Student: The target is an O-acetyltransferase, or possibly one domain of it, with this sequence: MTDDSSGSGSGSESESESRSRHDRITHHRTAGPRNSLAYWTDAKHPLRIAINYVVVWLVRISPSLRLKRWLMRRIGVTVGDDVSWGLEATPDVFWPELITLEDHAIVGYDATLLCHEFLQDEYRTGEVVVGERAMIGAGAIVLPGVEIGAEARVAANSLVTRDVEPGTTVAGVPARPMGGDGRDTATDDGDAGTADAGNDENEDDTR

The starting minibinder is: DKLEKLIIQLIDLFIKMDLYAELEEDADDDDEDDEELKAAVKKDVKESFSKIRKENYNPNNPALNLLFAVFRYLMQ

This is the structural model for those sequences.
């Protein structure tokens, strides 16, 4: 009786979910001996980039949320209703048309949304989506290909390298979900309460 | 003096562009009166820009000429 151990074993390995950012990245090989930034005029027409640069400068400095939405739309950003664009926040200069800001999104002071990377032998482009009512904290940097879920919150000064699940808060460099572990491991430490006692500057009693 | 006049003219132009941006967001595209108002404001912006450009164009000032190209692009 011959066993039927067929050799139909699959050679495919499971892939990491973190690669979803890579699924939205387009690779553009450059043919010259220099790094890809040296050939930036082949990637996008220089006049368009100059116009984008000046418009982005206006978008960074204007206090008018309404004018900034209009300006961003004029250079190709998809901007939903009632989006708030913070002072000094910067959309991608080369490919602003790869940015989508859904209704009521807030992009905080000095945040940066990147839709490209110039590398040695190629440049890459990727879409950035800021979901409805999502908040991008001050000084945060969002990498190409990232989707920020609806109502998500990106803490100040975070580097967002992966998609952010709707309704979650992420922080850090690289950004990671906050408060995801509800375990009591900190409870025993908190029971000590020593932080307040140790932080007691009424140590003015120096005995 | 001439620089001060140009700055004031540019500020005035930005104010008119902000009004146009307001109409782009708030006007009802199906309302014929709103579309007529929007077109009139757009024309006023373009005329203001054209006057500034005619009075200040200098082929030897590339920064100013880039600024004019940007405004032309924005209002096309």
């Amino acid at each position: 009786m011959t066993d039927d151990s067929s050799g139909s074993g699959s050679g495919s390995e499971s892939e990491s979910e973190s690669r979803s950012r890579h699924d939205r990245i387009t690779h553009h090989r450059t043919a010259g001996p220099r790094n890809s930034l040296a050939y930036w005029t082949d990637a996008k027409h220089p006049l368009r980039i100059a116009i984008n640069y000046v418009v982005v400068w206006l978008v960074r400095i204007s206090p008018s949320l309404r004018l900034k939405r209009w300006l961003m739309r004029r250079i190709g950003v998809t901007v939903g209703d009632d989006v708030s664009w913070g002072l000094e926040a910067t959309p991608d200069v080369f490919w602003p048309e790869l940015i989508t800001l859904e209704d009521h999104a807030i992009v905080g002071y000095d945040a940066t949304l990147l839709c490209h990377e110039f590398l040695q032998d190629e440049y890459r482009t990727g879409e950035v989506v800021v979901g409805e009512r999502a908040m991008i904290g001050a000084g945060a940097i969002v990498l190409p290909g990232v989707e920020i879920g609806a109502e998500a919150r990106v803490a100040a000064n975070s580097l967002v390298t992966r998609d952010v699940e709707p309704g979650t808060t992420v922080a850090g460099v690289p950004a990671r979900p906050m408060g995801g572990d509800g375990r009591d491991t900190a409870t025993d430490d908190g029971d000590a309460g020593t932080a307040d006692a140790g932080n007691d500057e009424n140590e003015d009693d120096t005995r | 003096d001439k620089l001060e006049k140009l700055i004031i003219q540019l500020i005035d132009l930005f104010i008119k562009m902000d009004l146009y941006a307001e109409l782009e967001e708030d006007a009802d595209d199906d309302d014929e009166d709103d579309e007529e108002l929007k077109a009139a404001v757009k024309k006023d912006v373009k005329e203001s820009f054209s006057k500034i450009r005619k009075e200040n164009y200098n082929p030897n000032n590339p920064a100013l000429n880039l600024l004019f190209a940007v405004f032309r692009y924005l209002m096309q």

Tutor: All the structures here are models, so every effect on binding is a prediction rather than a measurement.

Student: Is the binder mutant with A21W, E22A, Y73L and M75V predicted to be neutral for binding?

Tutor: No, highly detrimental, and it has no reliable bound model. In the starting binder, A21 rests against target L67 and W70, and E22 forms a salt bridge with target R66. On helix 3, Y73 contacts target I51 and R74, while M75 touches target W70. The mutations add bulk, remove a charge and remove an aromatic ring all at once, so none can be blamed alone. The starting design remains the incumbent.

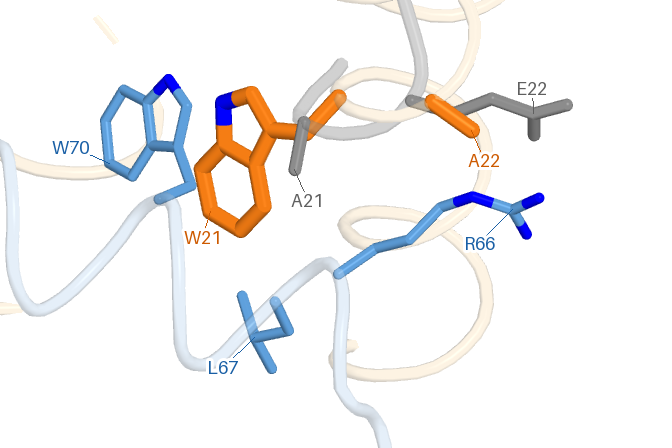
Binder A21W and E22A are shown near target R66, L67 and W70, with old side chains gray, new ones orange and target residues blue. The close-ups each come from a single predicted structure, whose polar contacts are dashed; the text counts only contacts that most of the models share.

Student: Does predicted binding survive L19K, V70A, R72S and Y73F intact?

Tutor: Yes, and it improves, so this mutant becomes the incumbent. Binder F73 gives up tyrosine's hydrogen bond to the backbone of target R74, but now lies against target I75 as well as I51. A ring without a hydroxyl may suit those nonpolar residues better. The smaller binder A70 keeps target V54 and lets go of I51, and binder M75 eases away from target W70. Binder positions 19 and 72 make no lasting contact before or after. The credit belongs to the set.

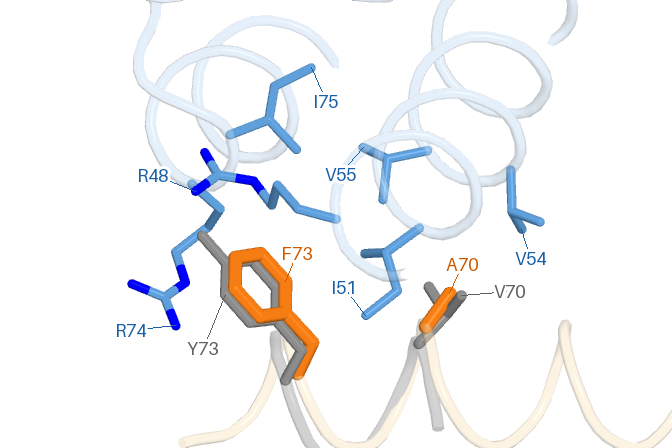
Binder Y73F and V70A are shown with target R48, I51, V54, V55, R74 and I75.

Student: Is the mutant with K19L, L66F and F73Y expected to bind more tightly or more loosely than the incumbent?

Tutor: Much more loosely. Binder Y73 regains its hydrogen bond to the backbone of target R74 but loses I75. At binder position 66, on helix 3, leucine sits against target A50 and V54, whereas phenylalanine trades V54 for L47. Binder M75 returns to target W70, and position 19 still has no steady partner. Losing the V54 and I75 packing may outweigh the gains.

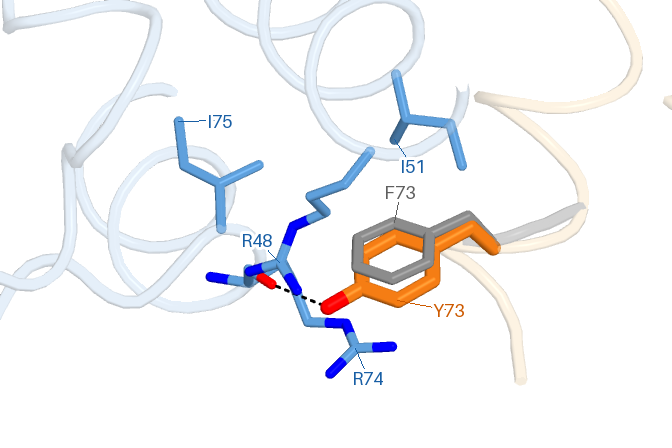
Binder F73Y is shown with target R48, I51, R74 and I75.

Student: Weaker or stronger in the models: the binder with L66F, A70V and F73Y?

Tutor: Weaker. Binder F66 again shifts from target V54 to L47, and binder Y73 again loses target I75, this time hydrogen bonding to R48. Binder V70 recovers target I51, and binder L67 and M75 pick up contacts, but binder L74 loses target L71. Both this mutant and the previous one combine L66F with F73Y, so that pair is suspect, though I cannot separate its members.

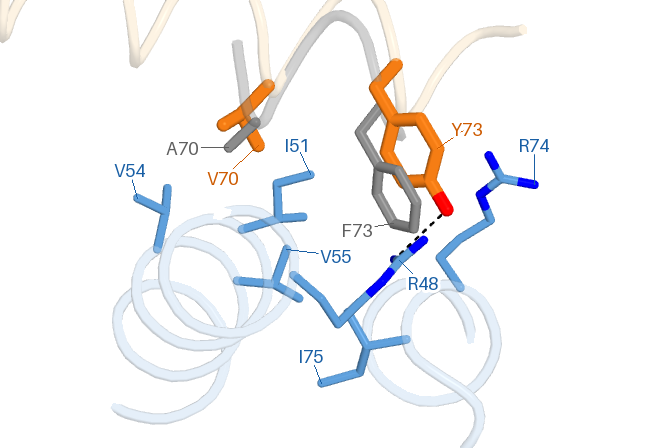
Binder F73Y and A70V are shown with target R48, I51, V54, V55, R74 and I75.

Student: If we swap in Y20R, E24R and M75G, is the binder predicted to hold on any differently?

Tutor: Yes, it loses much of its hold, and its placement becomes uncertain. In the incumbent, Y20 and E24 on helix 1 both lean on target W70, which binder M75 only grazes. The new arginines bring positive charge toward a surface already carrying target R66, R69 and R73, and glycine tends to loosen a helix. Either could contribute.

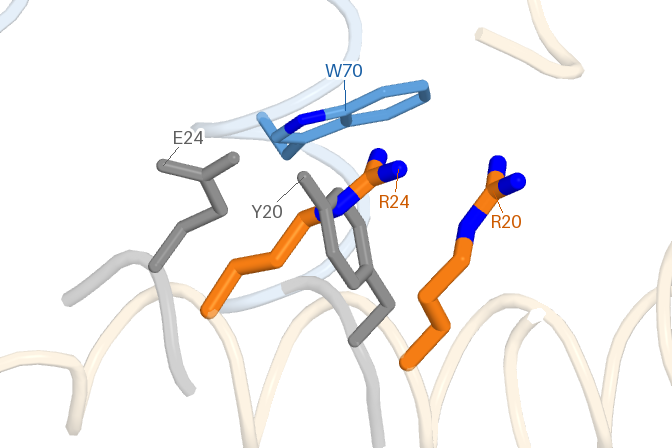
Binder E24R and Y20R are shown with target W70.

Student: Is A21L a neutral change as far as predicted binding goes?

Tutor: No, it is detrimental. Leucine keeps alanine's contacts with target L67 and W70 and adds R66, but its neighbors suffer. Binder Y20 leaves target W70, binder E22 loses its salt bridge to target R66, and binder E25 loses its bridge to target R73. The larger side chain probably props helix 1 away from its partners.

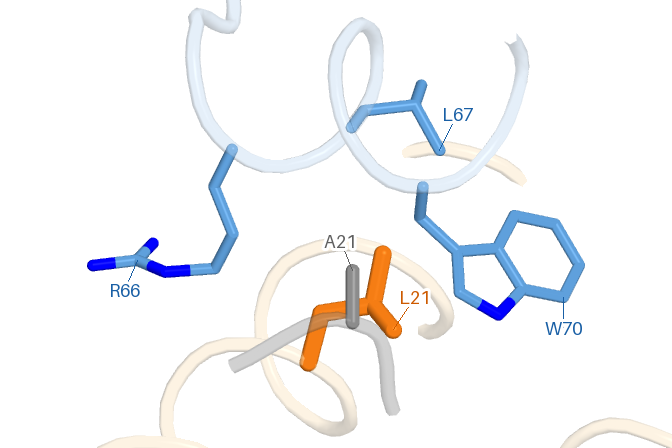
Binder A21L is shown with target R66, L67 and W70.

Student: Does modeled binding survive F14Y, E22D, E25R and Q76F intact?

Tutor: No, it weakens sharply, with no dependable bound structure. Binder F14 normally lies against target L58, where a hydroxyl may be unwelcome. E22D shortens the acid that reaches target R66, and E25R puts a positive charge where glutamate pairs with target R69 and R73. Binder Q76 only brushes target R74 to begin with. Charge reversal is a plausible cause, but it is not tested alone.

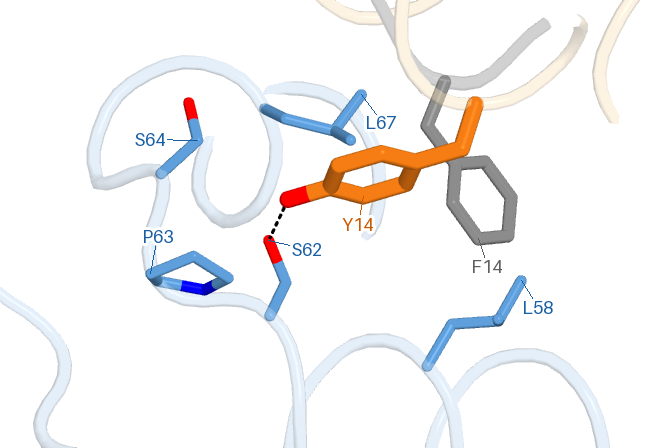
Binder F14Y is shown with target L58, S62, P63, S64 and L67.

Student: Should the L74Y mutant bind more tightly or more loosely than the incumbent?

Tutor: Far more loosely, by prediction, and no trustworthy complex emerges. Binder L74, near the end of helix 3, nestles among target V55, W70, L71 and R74, with a backbone hydrogen bond to that arginine. This largely nonpolar hollow seems to fit leucine closely, leaving little room for a rigid ring with a polar tip.

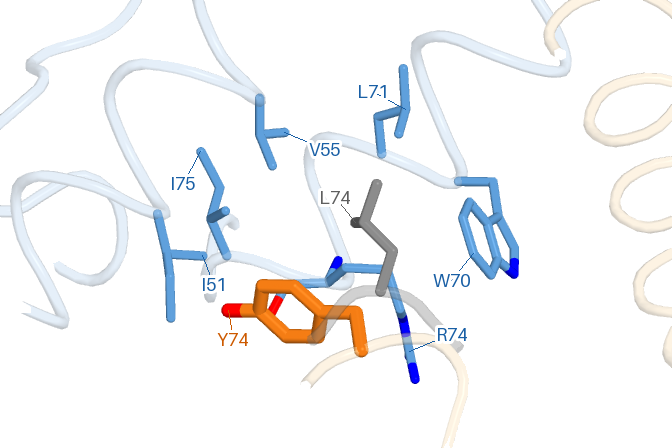
Binder L74Y is shown with target I51, V55, W70, L71, R74 and I75.

Student: Weaker or stronger, as predicted: the binder with F73L?

Tutor: Much weaker, again without a credible bound arrangement. Binder F73 spans target I51 and I75 and makes a backbone hydrogen bond to R74. Leucine is also nonpolar, so hydrophobicity alone seems insufficient. The ring's reach and flat face probably matter.

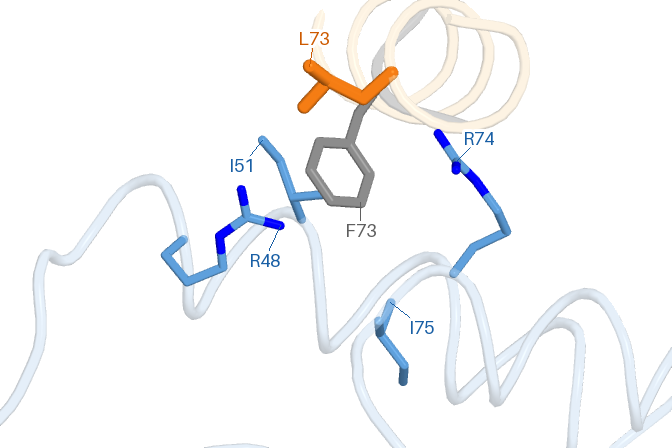
Binder F73L is shown with target R48, I51, R74 and I75.

Student: If we swap in A21I, does the modeled binder hold onto the target any differently?

Tutor: Yes, it holds less well. Like leucine, isoleucine adds target R66 to the contacts with L67 and W70, and the cost appears elsewhere on helix 1. Binder F14 loses target L58, binder D18 loses its hydrogen bond to target S64, and binder E22 loses its salt bridge to target R66. This again suggests crowding.

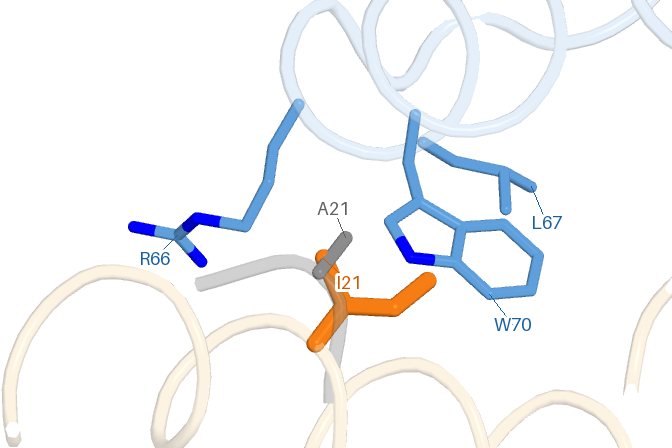
Binder A21I is shown with target R66, L67 and W70.

Student: Is F14L expected to be neutral for binding?

Tutor: No, it is beneficial, and this mutant becomes the incumbent. Where binder F14 lies against target L58, L14 meets target L67, which binder A21 now releases. On helix 3, binder F73 gains target R48. A smaller nonpolar side chain may let both helices settle more comfortably, although the contacts do not establish that.

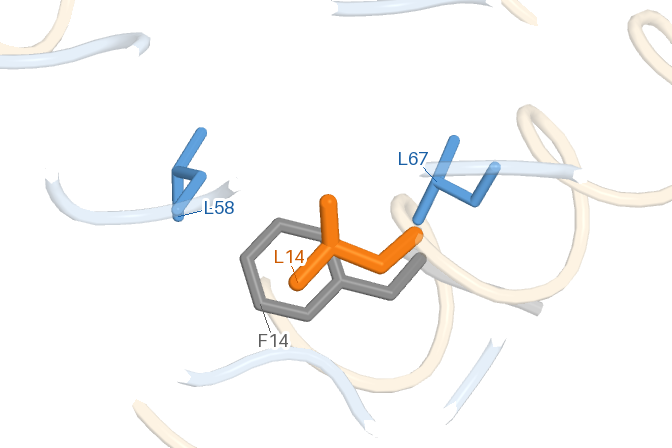
Binder F14L is shown with target L58 and L67.

Student: Does computed binding survive F73V intact?

Tutor: No, it weakens greatly. Binder V73 keeps target I51 and the backbone hydrogen bond to R74, but loses the ring's contacts with target R48 and I75. Together with F73L, this suggests that smaller aliphatic side chains cannot cover the patch.

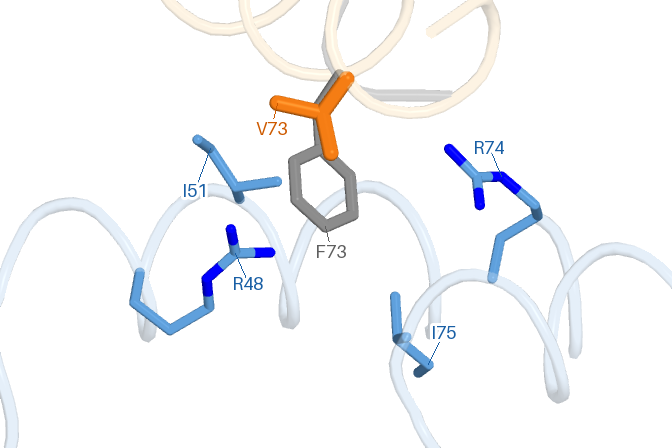
Binder F73V is shown with target R48, I51, R74 and I75.

Student: Is the E25Q mutant predicted to bind more tightly or more loosely than the incumbent?

Tutor: Much more loosely. Binder E25 forms salt bridges with target R69 and R73, while glutamine manages only a hydrogen bond to R73. The two side chains are nearly the same size and shape, so the negative charge is very likely what counts.

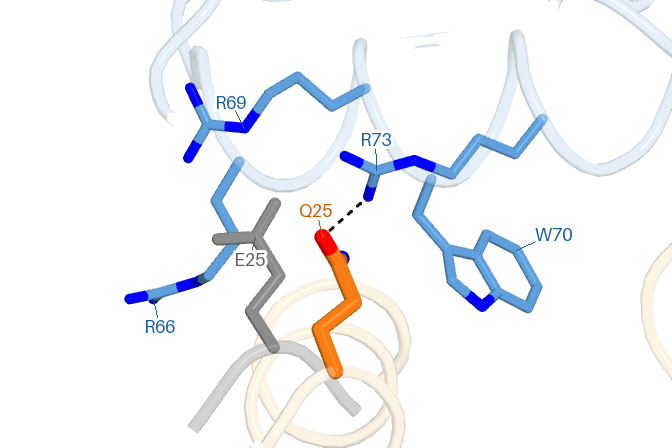
Binder E25Q is shown with target R66, R69, W70 and R73.

Student: Weaker or stronger, according to the models: the binder with I8G?

Tutor: Neither, it comes out about the same. Binder position 8 is on helix 1, but has no persistent target contact as isoleucine or glycine. Any cost of glycine to the helix does not show in this comparison. The incumbent keeps I8.

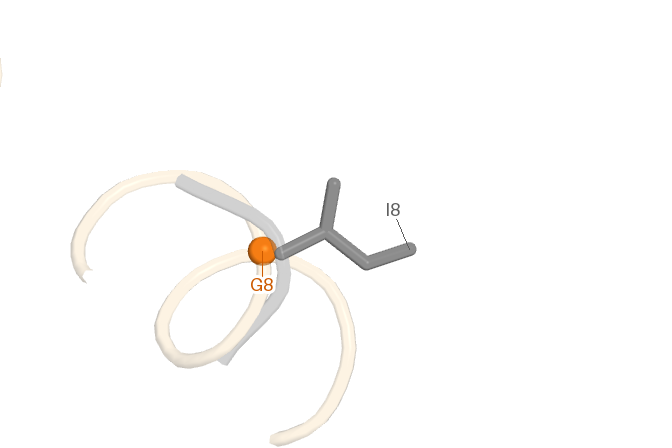
Binder I8G is shown, with no target residue near enough to draw.

Student: If we swap in K42F, N65Q and M75L, is the binder expected to hold on any differently?

Tutor: Yes, it holds on better, and all three mutations pass into the new incumbent. Binder F42, on helix 2, just reaches target W70, where lysine has no steady contact. Binder L75 grazes target W70 as methionine does, and also R74. Binder position 65 stays out of regular contact, and binder F73 loses its backbone hydrogen bond to target R74. Extra nonpolar cover around the tryptophan might help, but such light contacts do not really explain the gain or single out a mutation.

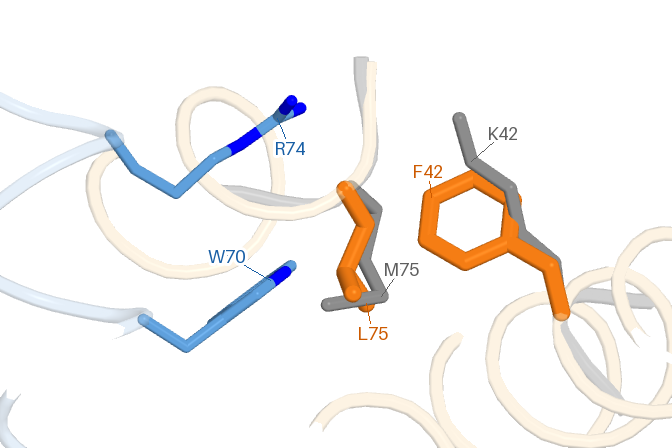
Binder M75L and K42F are shown with target W70 and R74.

Student: Is A21Q neutral for predicted binding?

Tutor: No, it is severely detrimental, and the binder finds no convincing placement. In this incumbent, A21 is tucked against target R66 and W70. Glutamine is larger, like leucine and isoleucine, and also brings a polar amide into what appears to be a tight space. That may be why it fares worse still.

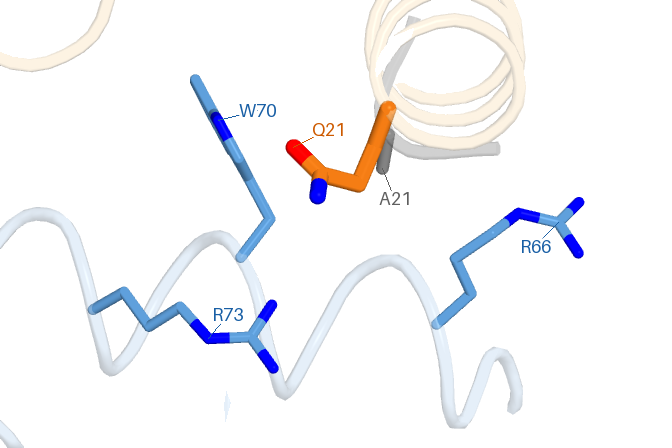
Binder A21Q is shown with target R66, W70 and R73.

Student: Does binding in the models survive A21F, L74F and L75A intact?

Tutor: No, it falls steeply, leaving no reliable complex. One ring replaces binder A21 beside target R66 and W70, and another replaces binder L74 among target V55, W70, L71 and R74. L75A trims a side chain that only skims the target. The result fits the earlier trouble with bulk at positions 21 and 74, without showing which matters more.

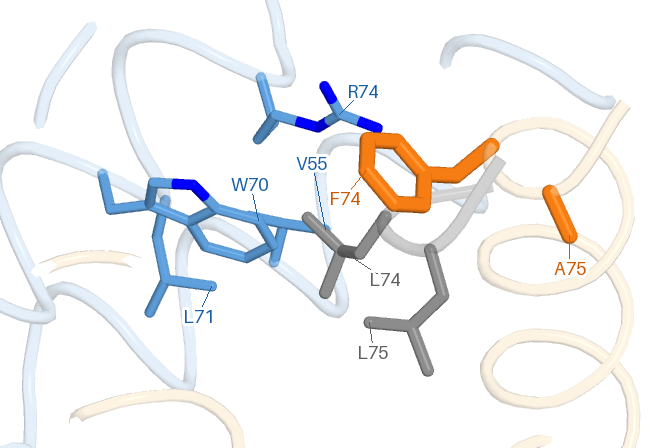
Binder L74F and L75A, overlaid on the incumbent's pose, are shown with target V55, W70, L71 and R74.

Student: Is the N58D mutant expected to bind more tightly or more loosely than the incumbent?

Tutor: Neither, it is predicted to bind about as well. Binder position 58 lies in a loop, and neither residue makes a lasting target contact. An extra negative charge seems to offer little without a partner nearby, so N58 stays.

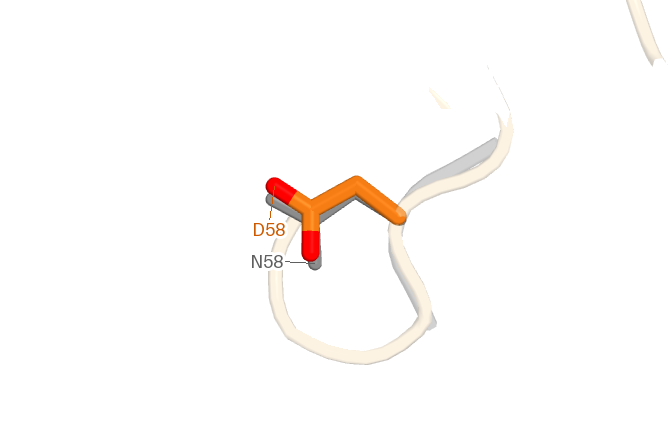
Binder N58D is shown, with no target residue near enough to draw.

Student: Which design comes out best overall?

Tutor: The incumbent carrying F14L, L19K, K42F, N65Q, V70A, R72S, Y73F and M75L. It is predicted to bind far better than the starting design, and its interface is modeled with confidence.

Its sequence is: DKLEKLIIQLIDLLIKMDKYAELEEDADDDDEDDEELKAAVFKDVKESFSKIRKENYNPNNPALQLLFAAFSFLLQ

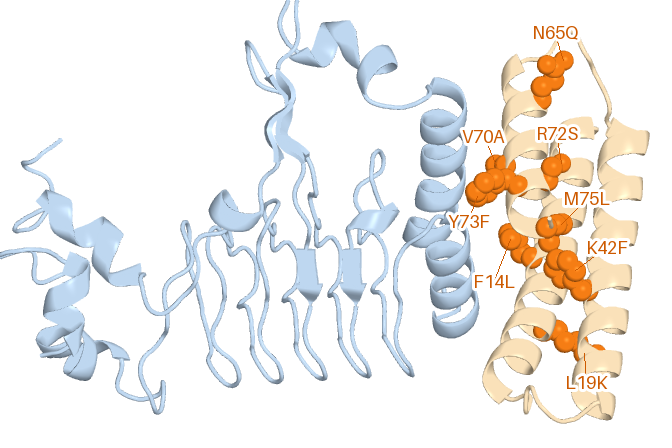
The final complex is shown with the target pale blue, the binder pale orange and side chains that differ from the start as orange spheres.

Student: What does this target want from a binder?

Tutor: The predictions favor close nonpolar packing beside well-placed acids. On binder helix 1, M17, Y20, A21 and E24 gather around target W70, and position 21 does best as the small alanine. Leucine is preferred to phenylalanine at position 14, and in the final model it rests on target L58. Binder D18 and E22 pair with target R66, and binder E25 with target R69 and R73. The evidence for needing a negative charge is clearest at position 25.

On binder helix 3, the models favor phenylalanine at 73, across target R48, I51 and I75, and leucine at 74, among target V55, W70, L71 and R74. Binder L66 and A70 cover target V54, though neither position is varied alone.

The changes to avoid, going by these predictions, are enlarging binder position 21, neutralizing 25, shrinking the ring at 73 to an aliphatic side chain and putting a ring at 74. Extra contacts at one position seem to be a poor trade when they displace the packing and salt bridges around it.